Side-chain choices in an antibody Fv against a bacterial nucleotidyl transferase domain

The target is a bacterial protein annotated as containing a polymerase nucleotidyl transferase domain. The modelled site lies mostly along the helix near its N terminus, with help from nearby loop residues and the C-terminal end of the chain shown. Acidic, basic and hydrophobic side chains sit close together there.

Target sequence: MTNKEEILFYLRQFKKEKKERYSILRVGVFGSVARDDMTAESDIDVVVELGKADLFYLIGIKQELEEALHRKVDIIRYRNNMNAFLKQRIDKEAVYV

Starting antibody Fv: VH: QVQLVQSGAEVKKPGASVKVSCKASGYHSTSYNIHWVRQAPGQGLEWMGYISPSDGYAKYNEKFKGKATMTSDTSASTAYMELSSLRSDDTAVYYCARRSPVDIGFAYWGQGTTVTVSS VL: DIVMTQSPSTLSASVGDRVTITCKASQSIGDGLAWYQQKPGKAPKLLISDATKLQSGVPSRFSGSGSGTEFTLTISSLQPDDFATYFCQQDNFLSFTFGQGTKLEIK

Predicted structure:
């Protein structure tokens, strides 16, 4: 079973290996993983900050993370002009690697 | 703040067993593994293995398979390590430790439990 | 399995000295190395993660360098509080191997 420590460790390795492939500036978790209340059925909420906005990068990151973590991954690209409530939630609770 | 508090010192005879506890506080205990590290008198540090409180999975350093058994009680936020068939060379300080959230290495350590095996 | 070898085993130095401790891995570990300080009767204290990342509260006179198979811990100007034993550790999340330690003694 994948716990918060394992998810964070994998994201750190992913960032190191794929930073240039996907133009990753930051990657982290939010939601139930970040709040320490995930279940075996919880989706993993991932936030990324990219140097280049590219939908295919988001799709690629999501696919690689889901394959590695064996869990559904909900990926969000961080933007200063994103939905205000979601931005505040991410700014408050995200754990970046 | 993260704190790991271990059970007190133990004196045992050869052939006995001992169970050391490590009570975690200041974080959600199911989110992180608890590692066990041995230090024999005057010697360096040896990683023994870890227990995952989230599912009870234990991973052992091959050297300690059959000697150590690592478990957890999630409701008590407590990890345990049991050493069986004690010998005099099992005399050591045993630490529990936890990794940092995002960096490598053990950021948090228990105070250590001295186990002395003598006849 | 990965073997971590430290040198020297013992180092005598004076306050104000610049000291270096070396750790060699038997195979490449990238930047997956941590450094610890341990004083007698105390648990180890994490100083450096990821070969070079200084931990919060650790004085800036400590620094780490290296990658792959060779790593160095440096204390730029030794202080009385720095006399202790130092350990390197390989940490790849799957296995965790410590070096044998380097005892730093006052000269």
């Amino acid at each position: 079973m994948t716990n918060k420590e394992e998810i964070l460790f994998y994201l750190r390795q992913f960032k190191k290996e794929k930073k240039e492939r996907y133009s990753i500036l930051r990657v982290g978790v939010f939601g139930s993983v970040a709040r320490d209340d995930m279940t075996a059925e919880s989706d993993i909420d991932v936030v990324v900050e990219l140097g280049k906005a590219d939908l295919f990068y988001l799709i690629g990151i999501k696919q690689e993370l889901e394959e590695a973590l064996h869990r559904k991954v909900d990926i969000i690209r961080y933007r200063n002009n994103m939905n205000a409530f979601l931005k505040q939630r991410i700014d408050k609770e995200a754990v970046y690697v | 703040q993260v704190q790991l508090v271990q059970s007190g010192a133990e004196v045992k005879k050869p052939g006995a067993s001992v169970k050391v506890s490590c009570k975690a506080s200041g974080y959600h205990s199911t989110s992180y593994n608890i590692h066990w590290v041995r230090q024999a008198p005057g010697q360096g540090l040896e990683w023994m293995g870890y227990i995952s409180p989230s599912d009870g999975y234990a991973k052992y350093n091959e050297k300690f398979k059959g000697k150590a058994t690592m478990t957890s009680d999630t409701s008590a936020s407590t990890a345990y390590m049991e050493l069986s068939s004690l010998r005099s060379d099992d005399t050591a300080v045993y630490y529990c430790a936890r990794r940092s959230p995002v960096d490598i290495g053990f950021a948090y350590w228990g105070q250590g439990t001295t186990v002395t095996v003598s006849s | 399995d990965i073997v971590m070898t430290q040198s020297p085993s013992t180092l005598s130095a004076s306050v104000g000295d610049r000291v270096t401790i070396t750790c060699k891995a038997s195979q490449s570990i990238g930047d997956g190395l941590a450094w610890y300080q341990q004083k007698p009767g105390k648990a180890p204290k994490l100083l450096i993660s990821d070969a070079t990342k200084l931990q919060s509260g650790v004085p800036s006179r400590f620094s780490g360098s290296g990658s792959g198979t060779e790593f160095t811990l440096t204390i730029s100007s030794l202080q009385p509080d720095d006399f202790a034993t130092y350990f390197c550790q390989q940490d790849n999340f799957l296995s965790f191997t410590f070096g044998q330690g380097t005892k730093l003694e006052i000269k």

All structures and binding effects described here are calculated, and none has been measured. Binder residues carry the prefix VH or VL, target residues carry none, and numbering runs sequentially along each chain. Each step alters the current lead, meaning the best design so far, and is compared with it.

In the starting design, CDR-H1 meets N3, K4, E5 and D36, while CDR-H2 reaches M1. CDR-H3 touches E5, F9, R12 and V97. VL D31 and VL D50 form salt bridges with K16 and R12 respectively, and VL F93 lies against E5, E6 and F9.

The first step, VH Y32R, is predicted to bind far worse. The CDR-H1 tyrosine rests against E5, whereas the arginine variant cannot be placed reliably on the target, so its contacts offer no explanation. A nearby glutamate is evidently no guarantee that a positive charge will help.

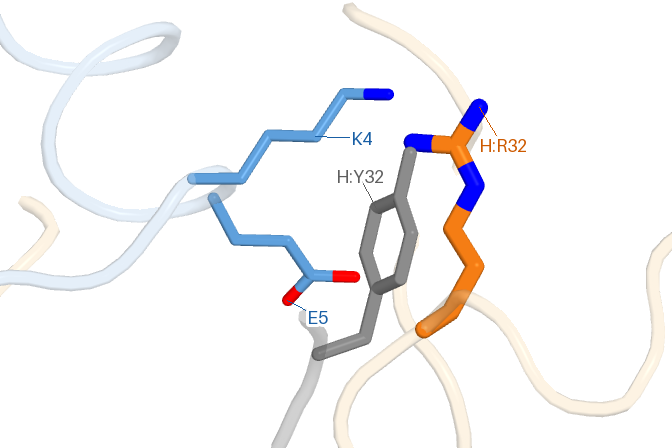
VH Y32R near K4 and E5, with the old side chain in gray, the new one in orange and target residues in blue. In every panel, a dashed line is a polar contact in that particular model; the text goes by what most predictions agree on, which may be fewer bonds.

VH S54H, in CDR-H2, is predicted to be tolerated, with no clear change. Serine only grazes N3, while the larger histidine lies against both M1 and N3. Extra contact with the target's N terminus seems to be worth little here, and serine stays.

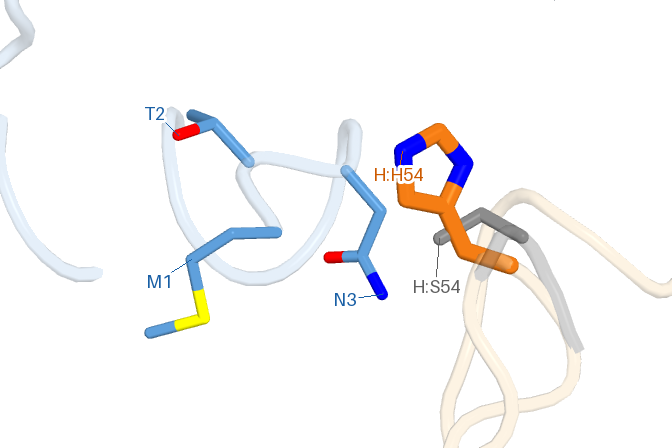
VH S54H with target residues M1, T2 and N3.

VL F93Q, in CDR-L3, is predicted to boost binding greatly and gives a new current lead. Phenylalanine covers E5, E6 and F9, but glutamine hardly reaches F9. The gains appear elsewhere: VL F96 settles against F9, VH H35 hydrogen bonds to E5, and VL N92 hydrogen bonds to K16. Meanwhile VH Y32 leaves E5 and VH V102 leaves V97. One reading is that removing the ring lets the whole Fv sit more comfortably on the helix.

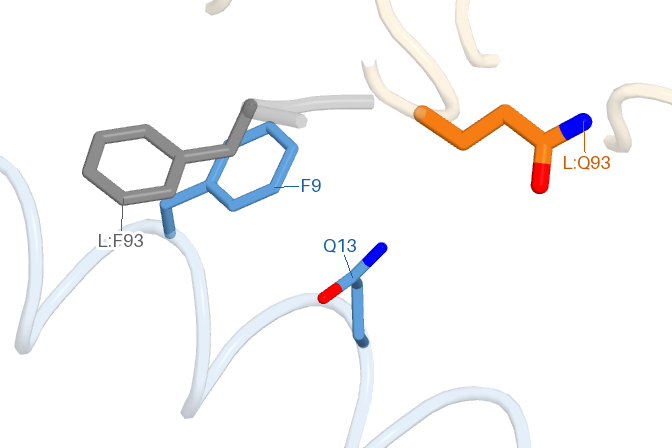
VL F93Q beside F9 and Q13, with the old binder laid onto the new pose.

The calculation strongly disfavors VL D91Y, in the same loop. Aspartate makes only glancing contact with F9, and tyrosine merely brushes F9 and R12. VH R99 and VH I104 now meet F9, but VL F96 loses it and VL N92 loses its bond to K16. The bulky ring probably disturbs the seating of CDR-L3, and aspartate is kept.

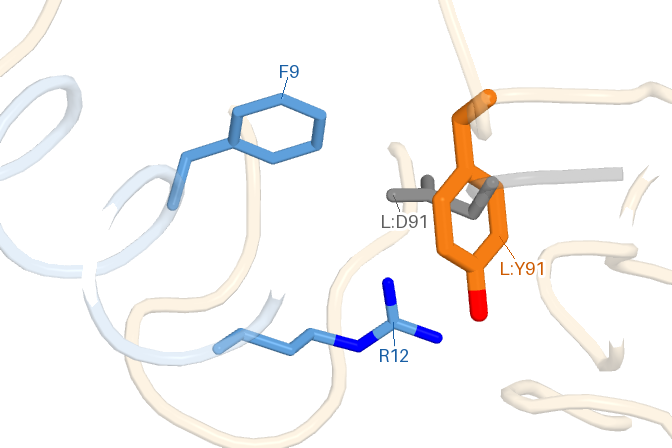
VL D91Y with target residues F9 and R12.

VL G32L, in CDR-L1, is a poorer predicted binder and is set aside. Glycine scarcely contacts K16, while leucine presses against F9 and Q13. VH Y32 regains E5, VH V102 regains V97, and VH I104 moves from R12 to F9. However, the hydrogen bonds from VH H35 to E5 and VL N92 to K16 disappear. Accommodating leucine appears to shift the interface at the expense of these polar contacts.

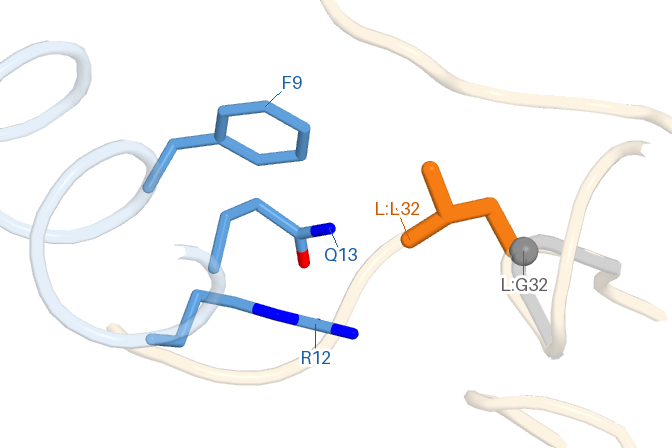
VL G32L near F9, R12 and Q13, with the old binder superimposed on the new pose.

VL Q93W is predicted to diminish binding, so glutamine remains. Where glutamine skims F9, tryptophan rests on E6 and F9. VH Y32 picks up E5 and VH R99 picks up F9, but VL F96 parts from F9 and VL N92 from K16. This resembles the arrangement with phenylalanine, suggesting that a ring at VL position 93 competes with VL F96 for the target's aromatic side chain.

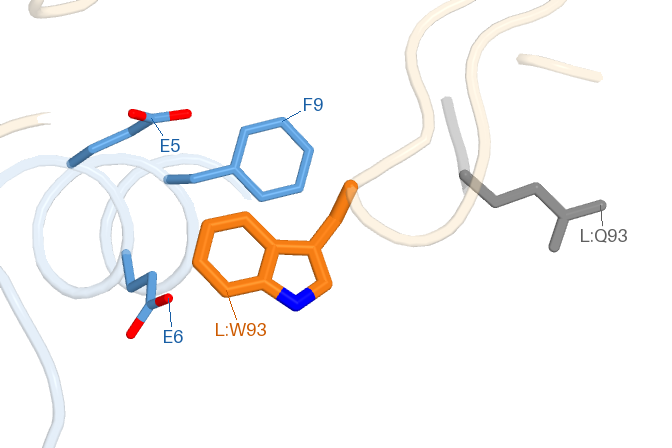
VL Q93W near E5, E6 and F9, with the old binder laid onto the new pose.

VH I104F + VL G30D is predicted to bind better, and both substitutions enter the current lead. In CDR-H3, isoleucine contacts R12, whereas phenylalanine fits among L8, F9, R12 and V97. A flat ring suits these hydrophobic residues and can also lie along an arginine. In CDR-L1, the new aspartate reaches K16, where glycine had no steady target contact. VL D91 also gains a salt bridge and a backbone hydrogen bond with R12. Because the substitutions arrive together, neither can be given the credit alone.

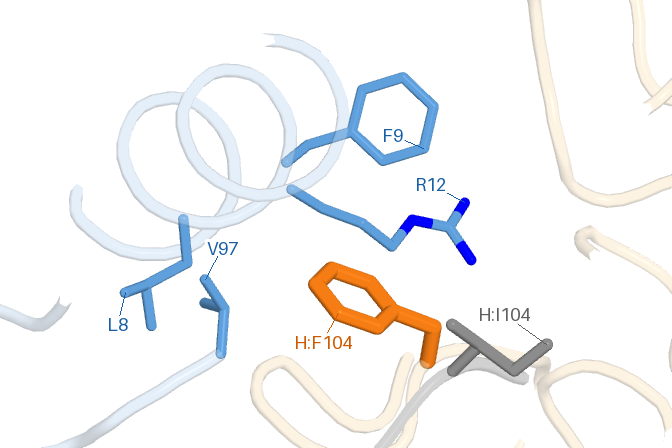
VH I104F with target residues L8, F9, R12 and V97.

VL G32D leaves predicted binding about the same and is not carried forward. Glycine lightly touches R12 and K16, while aspartate lies against R12 and forms salt bridges with both. VH R99 also pairs with E5, but VL N92 loses its bond to K16. Aspartate suits this basic patch better than leucine does, though the lost bond and the cost of stripping water from charged groups may cancel the gains.

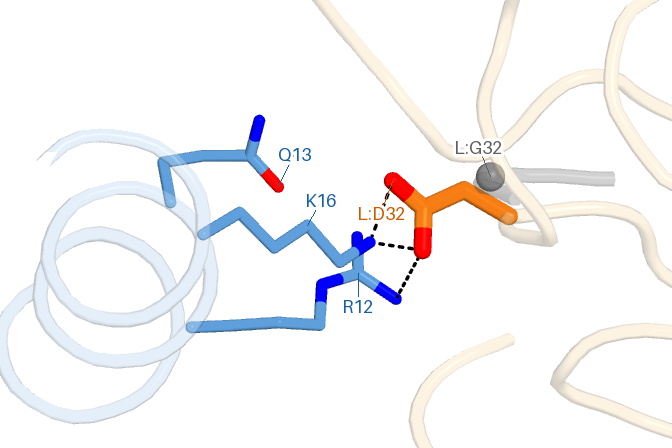
VL G32D with target residues R12, Q13 and K16.

VH N33S, in CDR-H1, is disfavored by the calculation. Asparagine hydrogen bonds to N3 and E6, makes a backbone hydrogen bond with E5, and lies against that residue. Serine keeps the bonds with N3 and E5 but loses the E6 bond and the close fit against E5, presumably because it is too short. A new backbone hydrogen bond between VL N92 and Q13 does not make up the difference, and asparagine stays.

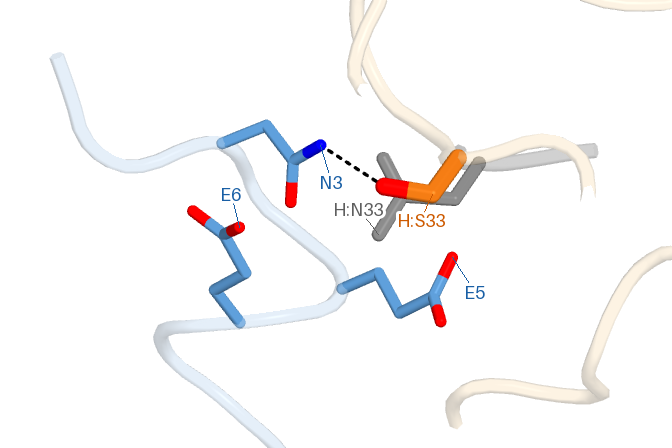
VH N33S with target residues N3, E5 and E6.

With VH F104R, the Fv is predicted to bind worse, and the current lead stands. Arginine gives up the ring's contacts with L8, F9 and V97 and brings a positive charge against R12. VL D50 and VL D91 both lose their bonds to R12. New salt bridges join VH R99 to E5 and VL D30 to K16, and VH V102 gains a backbone hydrogen bond with R12, but repulsion and the lost contacts seem to weigh more.

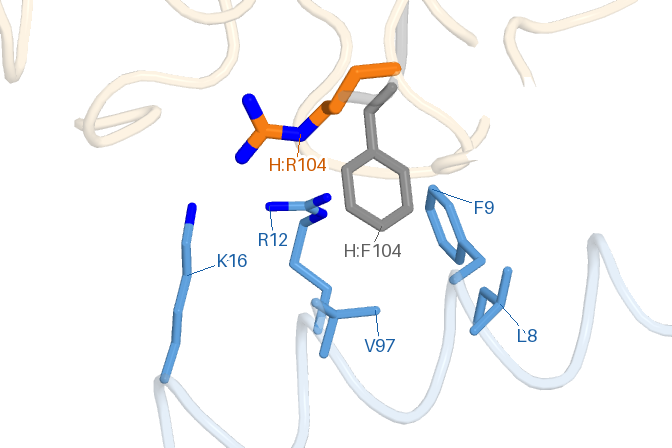
VH F104R with target residues L8, F9, R12, K16 and V97.

VL Q93P is predicted to be severely damaging and is dropped. Proline sits more closely on F9 than glutamine does, while VL F96 loses F9 and VL N92 loses K16. Phenylalanine, tryptophan and proline thus share a pattern: each engages F9 itself, and VL F96 does not. Proline also restricts the backbone, which may further distort CDR-L3.

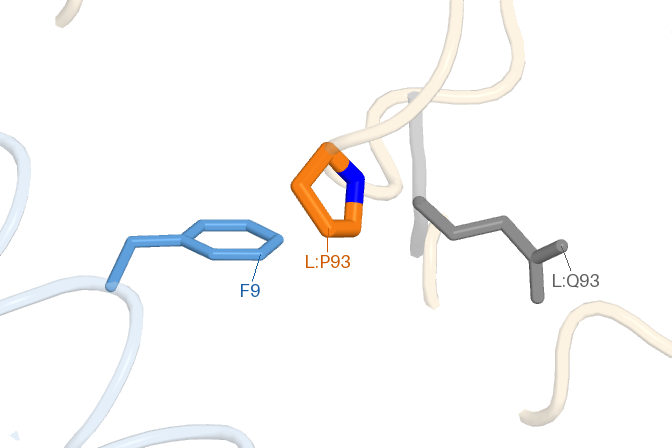
VL Q93P with target residue F9.

VH P101E, in CDR-H3, is predicted to be advantageous and joins the current lead. Proline only grazes L8. Glutamate extends along K4 and V95 and forms a salt bridge with K4, while VL N92 gains a hydrogen bond to Q13. The likely benefit is that a nearly idle position now supplies both surface contact and a complementary charge, without costing contacts elsewhere.

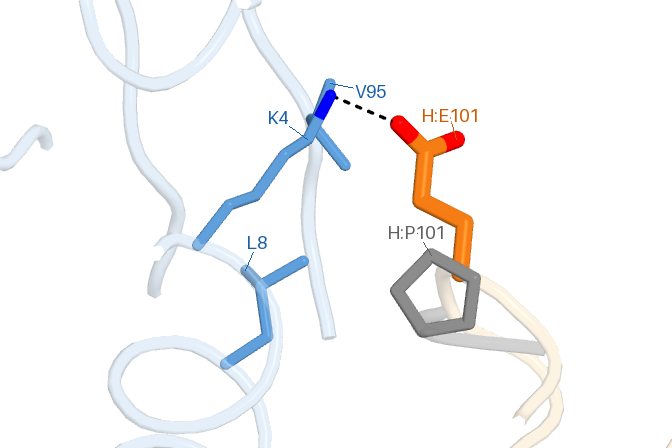
VH P101E with target residues K4, L8 and V95.

The calculation is roughly indifferent to VH S52K, in CDR-H2, so serine is retained. Serine hydrogen bonds to N3. Lysine instead runs along N3 and E6, bonds to the backbone of M1 and forms a salt bridge with E6. VH N33 loses its own bond to E6, so this looks like an even exchange of polar contacts.

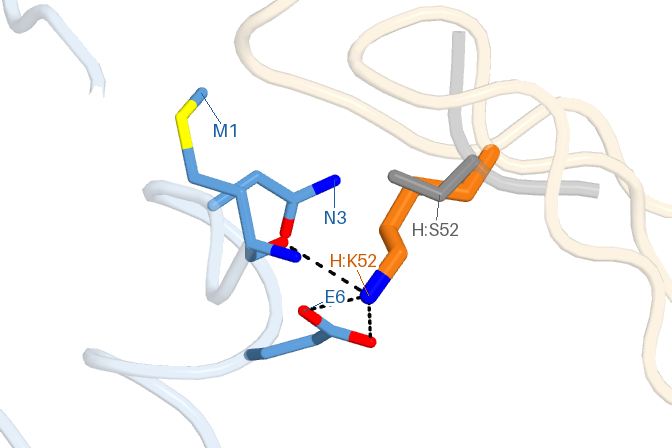
VH S52K with target residues M1, N3 and E6.

VH S54E + VH F104Y is a much poorer predicted binder, and neither substitution is kept. Glutamate lies against N3 and bonds to its backbone, where serine only brushed M1 and N3. Tyrosine keeps R12 but loses L8, F9 and V97. Elsewhere VH R99 pairs with E5, VL D30 meets K16, and the bond between VL N92 and Q13 becomes a backbone one. The added hydroxyl may fit poorly in the hydrophobic patch, but this step cannot separate its effect from that of the glutamate.

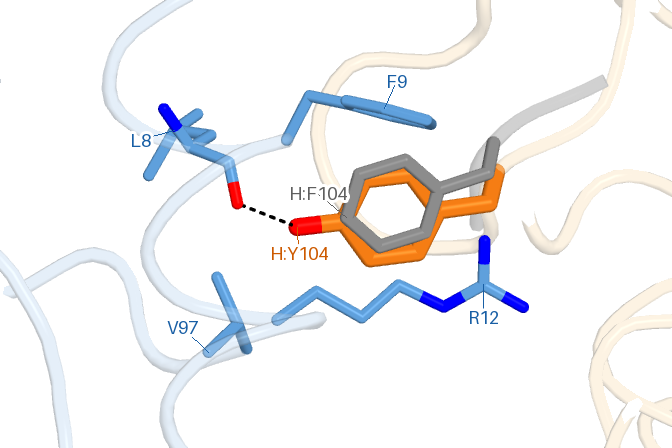
VH F104Y with target residues L8, F9, R12 and V97.

VH N33D is predicted to diminish binding sharply, and asparagine remains. The variant has no trustworthy modelled position, so the fate of the bonds to N3, E5 and E6 is unknown. Aspartate has nearly the shape of asparagine, but its side chain cannot donate a hydrogen bond, and its charge would plausibly be repelled by E5 and E6.

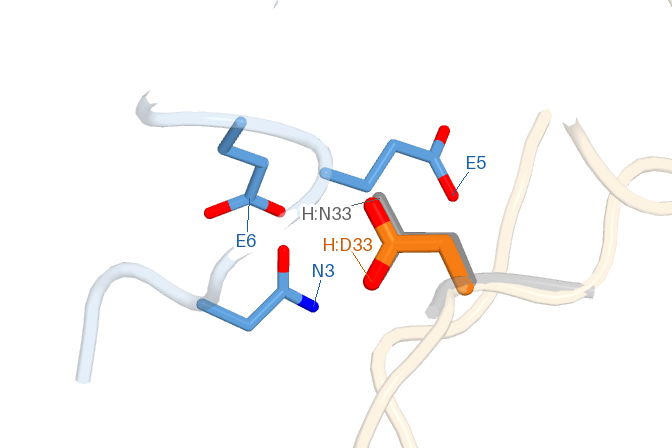
VH N33D near N3, E5 and E6, with the variant laid onto the earlier design's pose.

VH F104R, now made in the presence of VH E101, is again predicted to bind worse and is not adopted. Arginine hydrogen bonds to Q13 but abandons L8, F9 and V97 and sits against the like-charged R12. VH R99 is no longer close to R12, and VH V102 gains a backbone bond there, while VL D91 loses its salt bridge and backbone bond to that residue. The repeated outcome supports a preference for a nonpolar side chain at this position.

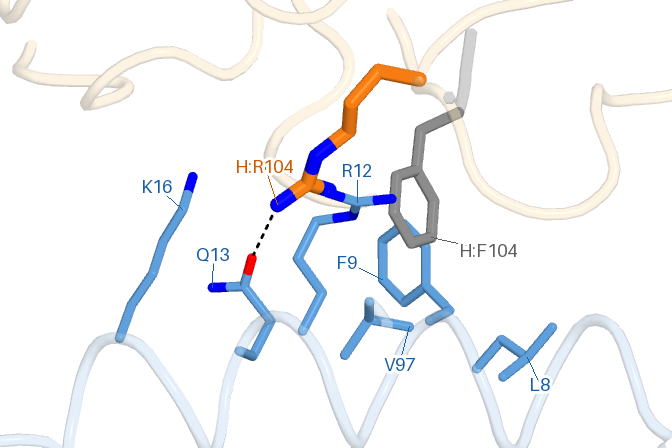
VH F104R with target residues L8, F9, R12, Q13, K16 and V97.

VH S54T makes no clear difference to predicted binding, and the current lead is unchanged. Threonine turns serine's light touch on M1 and N3 into closer contact and adds a hydrogen bond to N3. As with histidine, more contact from this position brings no evident reward.

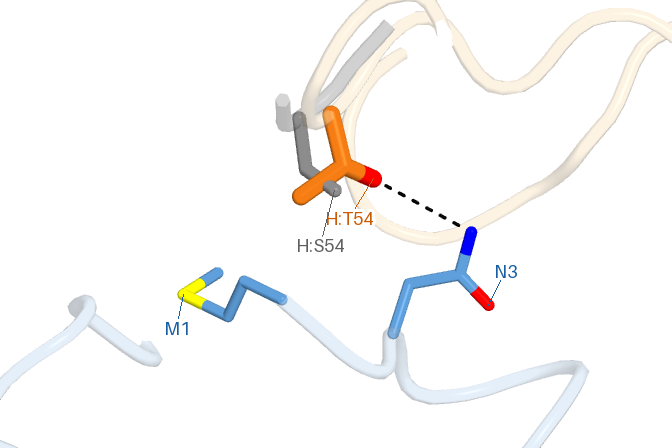
VH S54T with target residues M1 and N3.

The best design of the series carries VH P101E + VH I104F + VL G30D + VL F93Q. It is a far better predicted binder than the starting Fv, and its interface is modelled with confidence.

Final sequences: VH: QVQLVQSGAEVKKPGASVKVSCKASGYHSTSYNIHWVRQAPGQGLEWMGYISPSDGYAKYNEKFKGKATMTSDTSASTAYMELSSLRSDDTAVYYCARRSEVDFGFAYWGQGTTVTVSS VL: DIVMTQSPSTLSASVGDRVTITCKASQSIDDGLAWYQQKPGKAPKLLISDATKLQSGVPSRFSGSGSGTEFTLTISSLQPDDFATYFCQQDNQLSFTFGQGTKLEIK

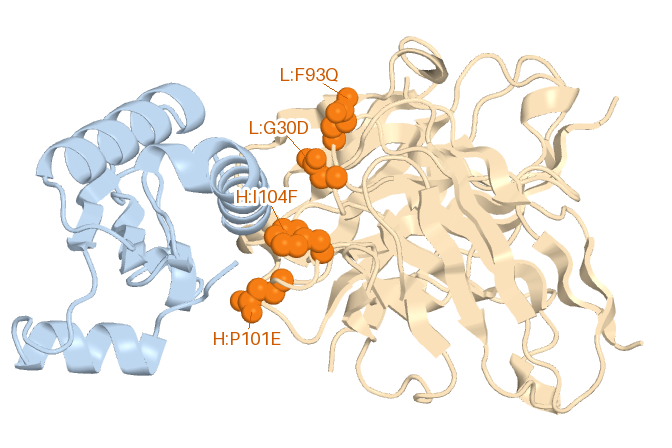
The whole final complex, with the target in pale blue, the binder in pale orange and side chains that differ from the start as orange spheres.

The predictions favor a binder that follows the changing chemistry along the helix. At its beginning, they favor asparagine at VH 33, bonding to N3, E5 and E6, over either serine or aspartate. VH S31, VH H35 and VH S52 extend this polar network, VH H28 and VH D55 flank it at D36 and M1, and glutamate at VH 101 pairs with K4. At the patch formed by L8, F9 and V97, the preferred residue is phenylalanine at VH 104, with VL F96 also against F9. Farther along, acidic residues meet the basic ones: VL D50 and VL D91 at R12, and VL D31 at K16. The separate value of VL D30 remains unresolved.

At VL 93 the calculation favors glutamine, which hardly contacts the target, over an aromatic ring or proline. It disfavors arginine at VH 32 or VH 104, tyrosine at VL 91 and leucine at VL 32, as well as the combination VH S54E + VH F104Y. Added contacts from VH 52 or VH 54 bring no clear predicted gain. On this target, a new contact seems most useful when it leaves the surrounding ones intact.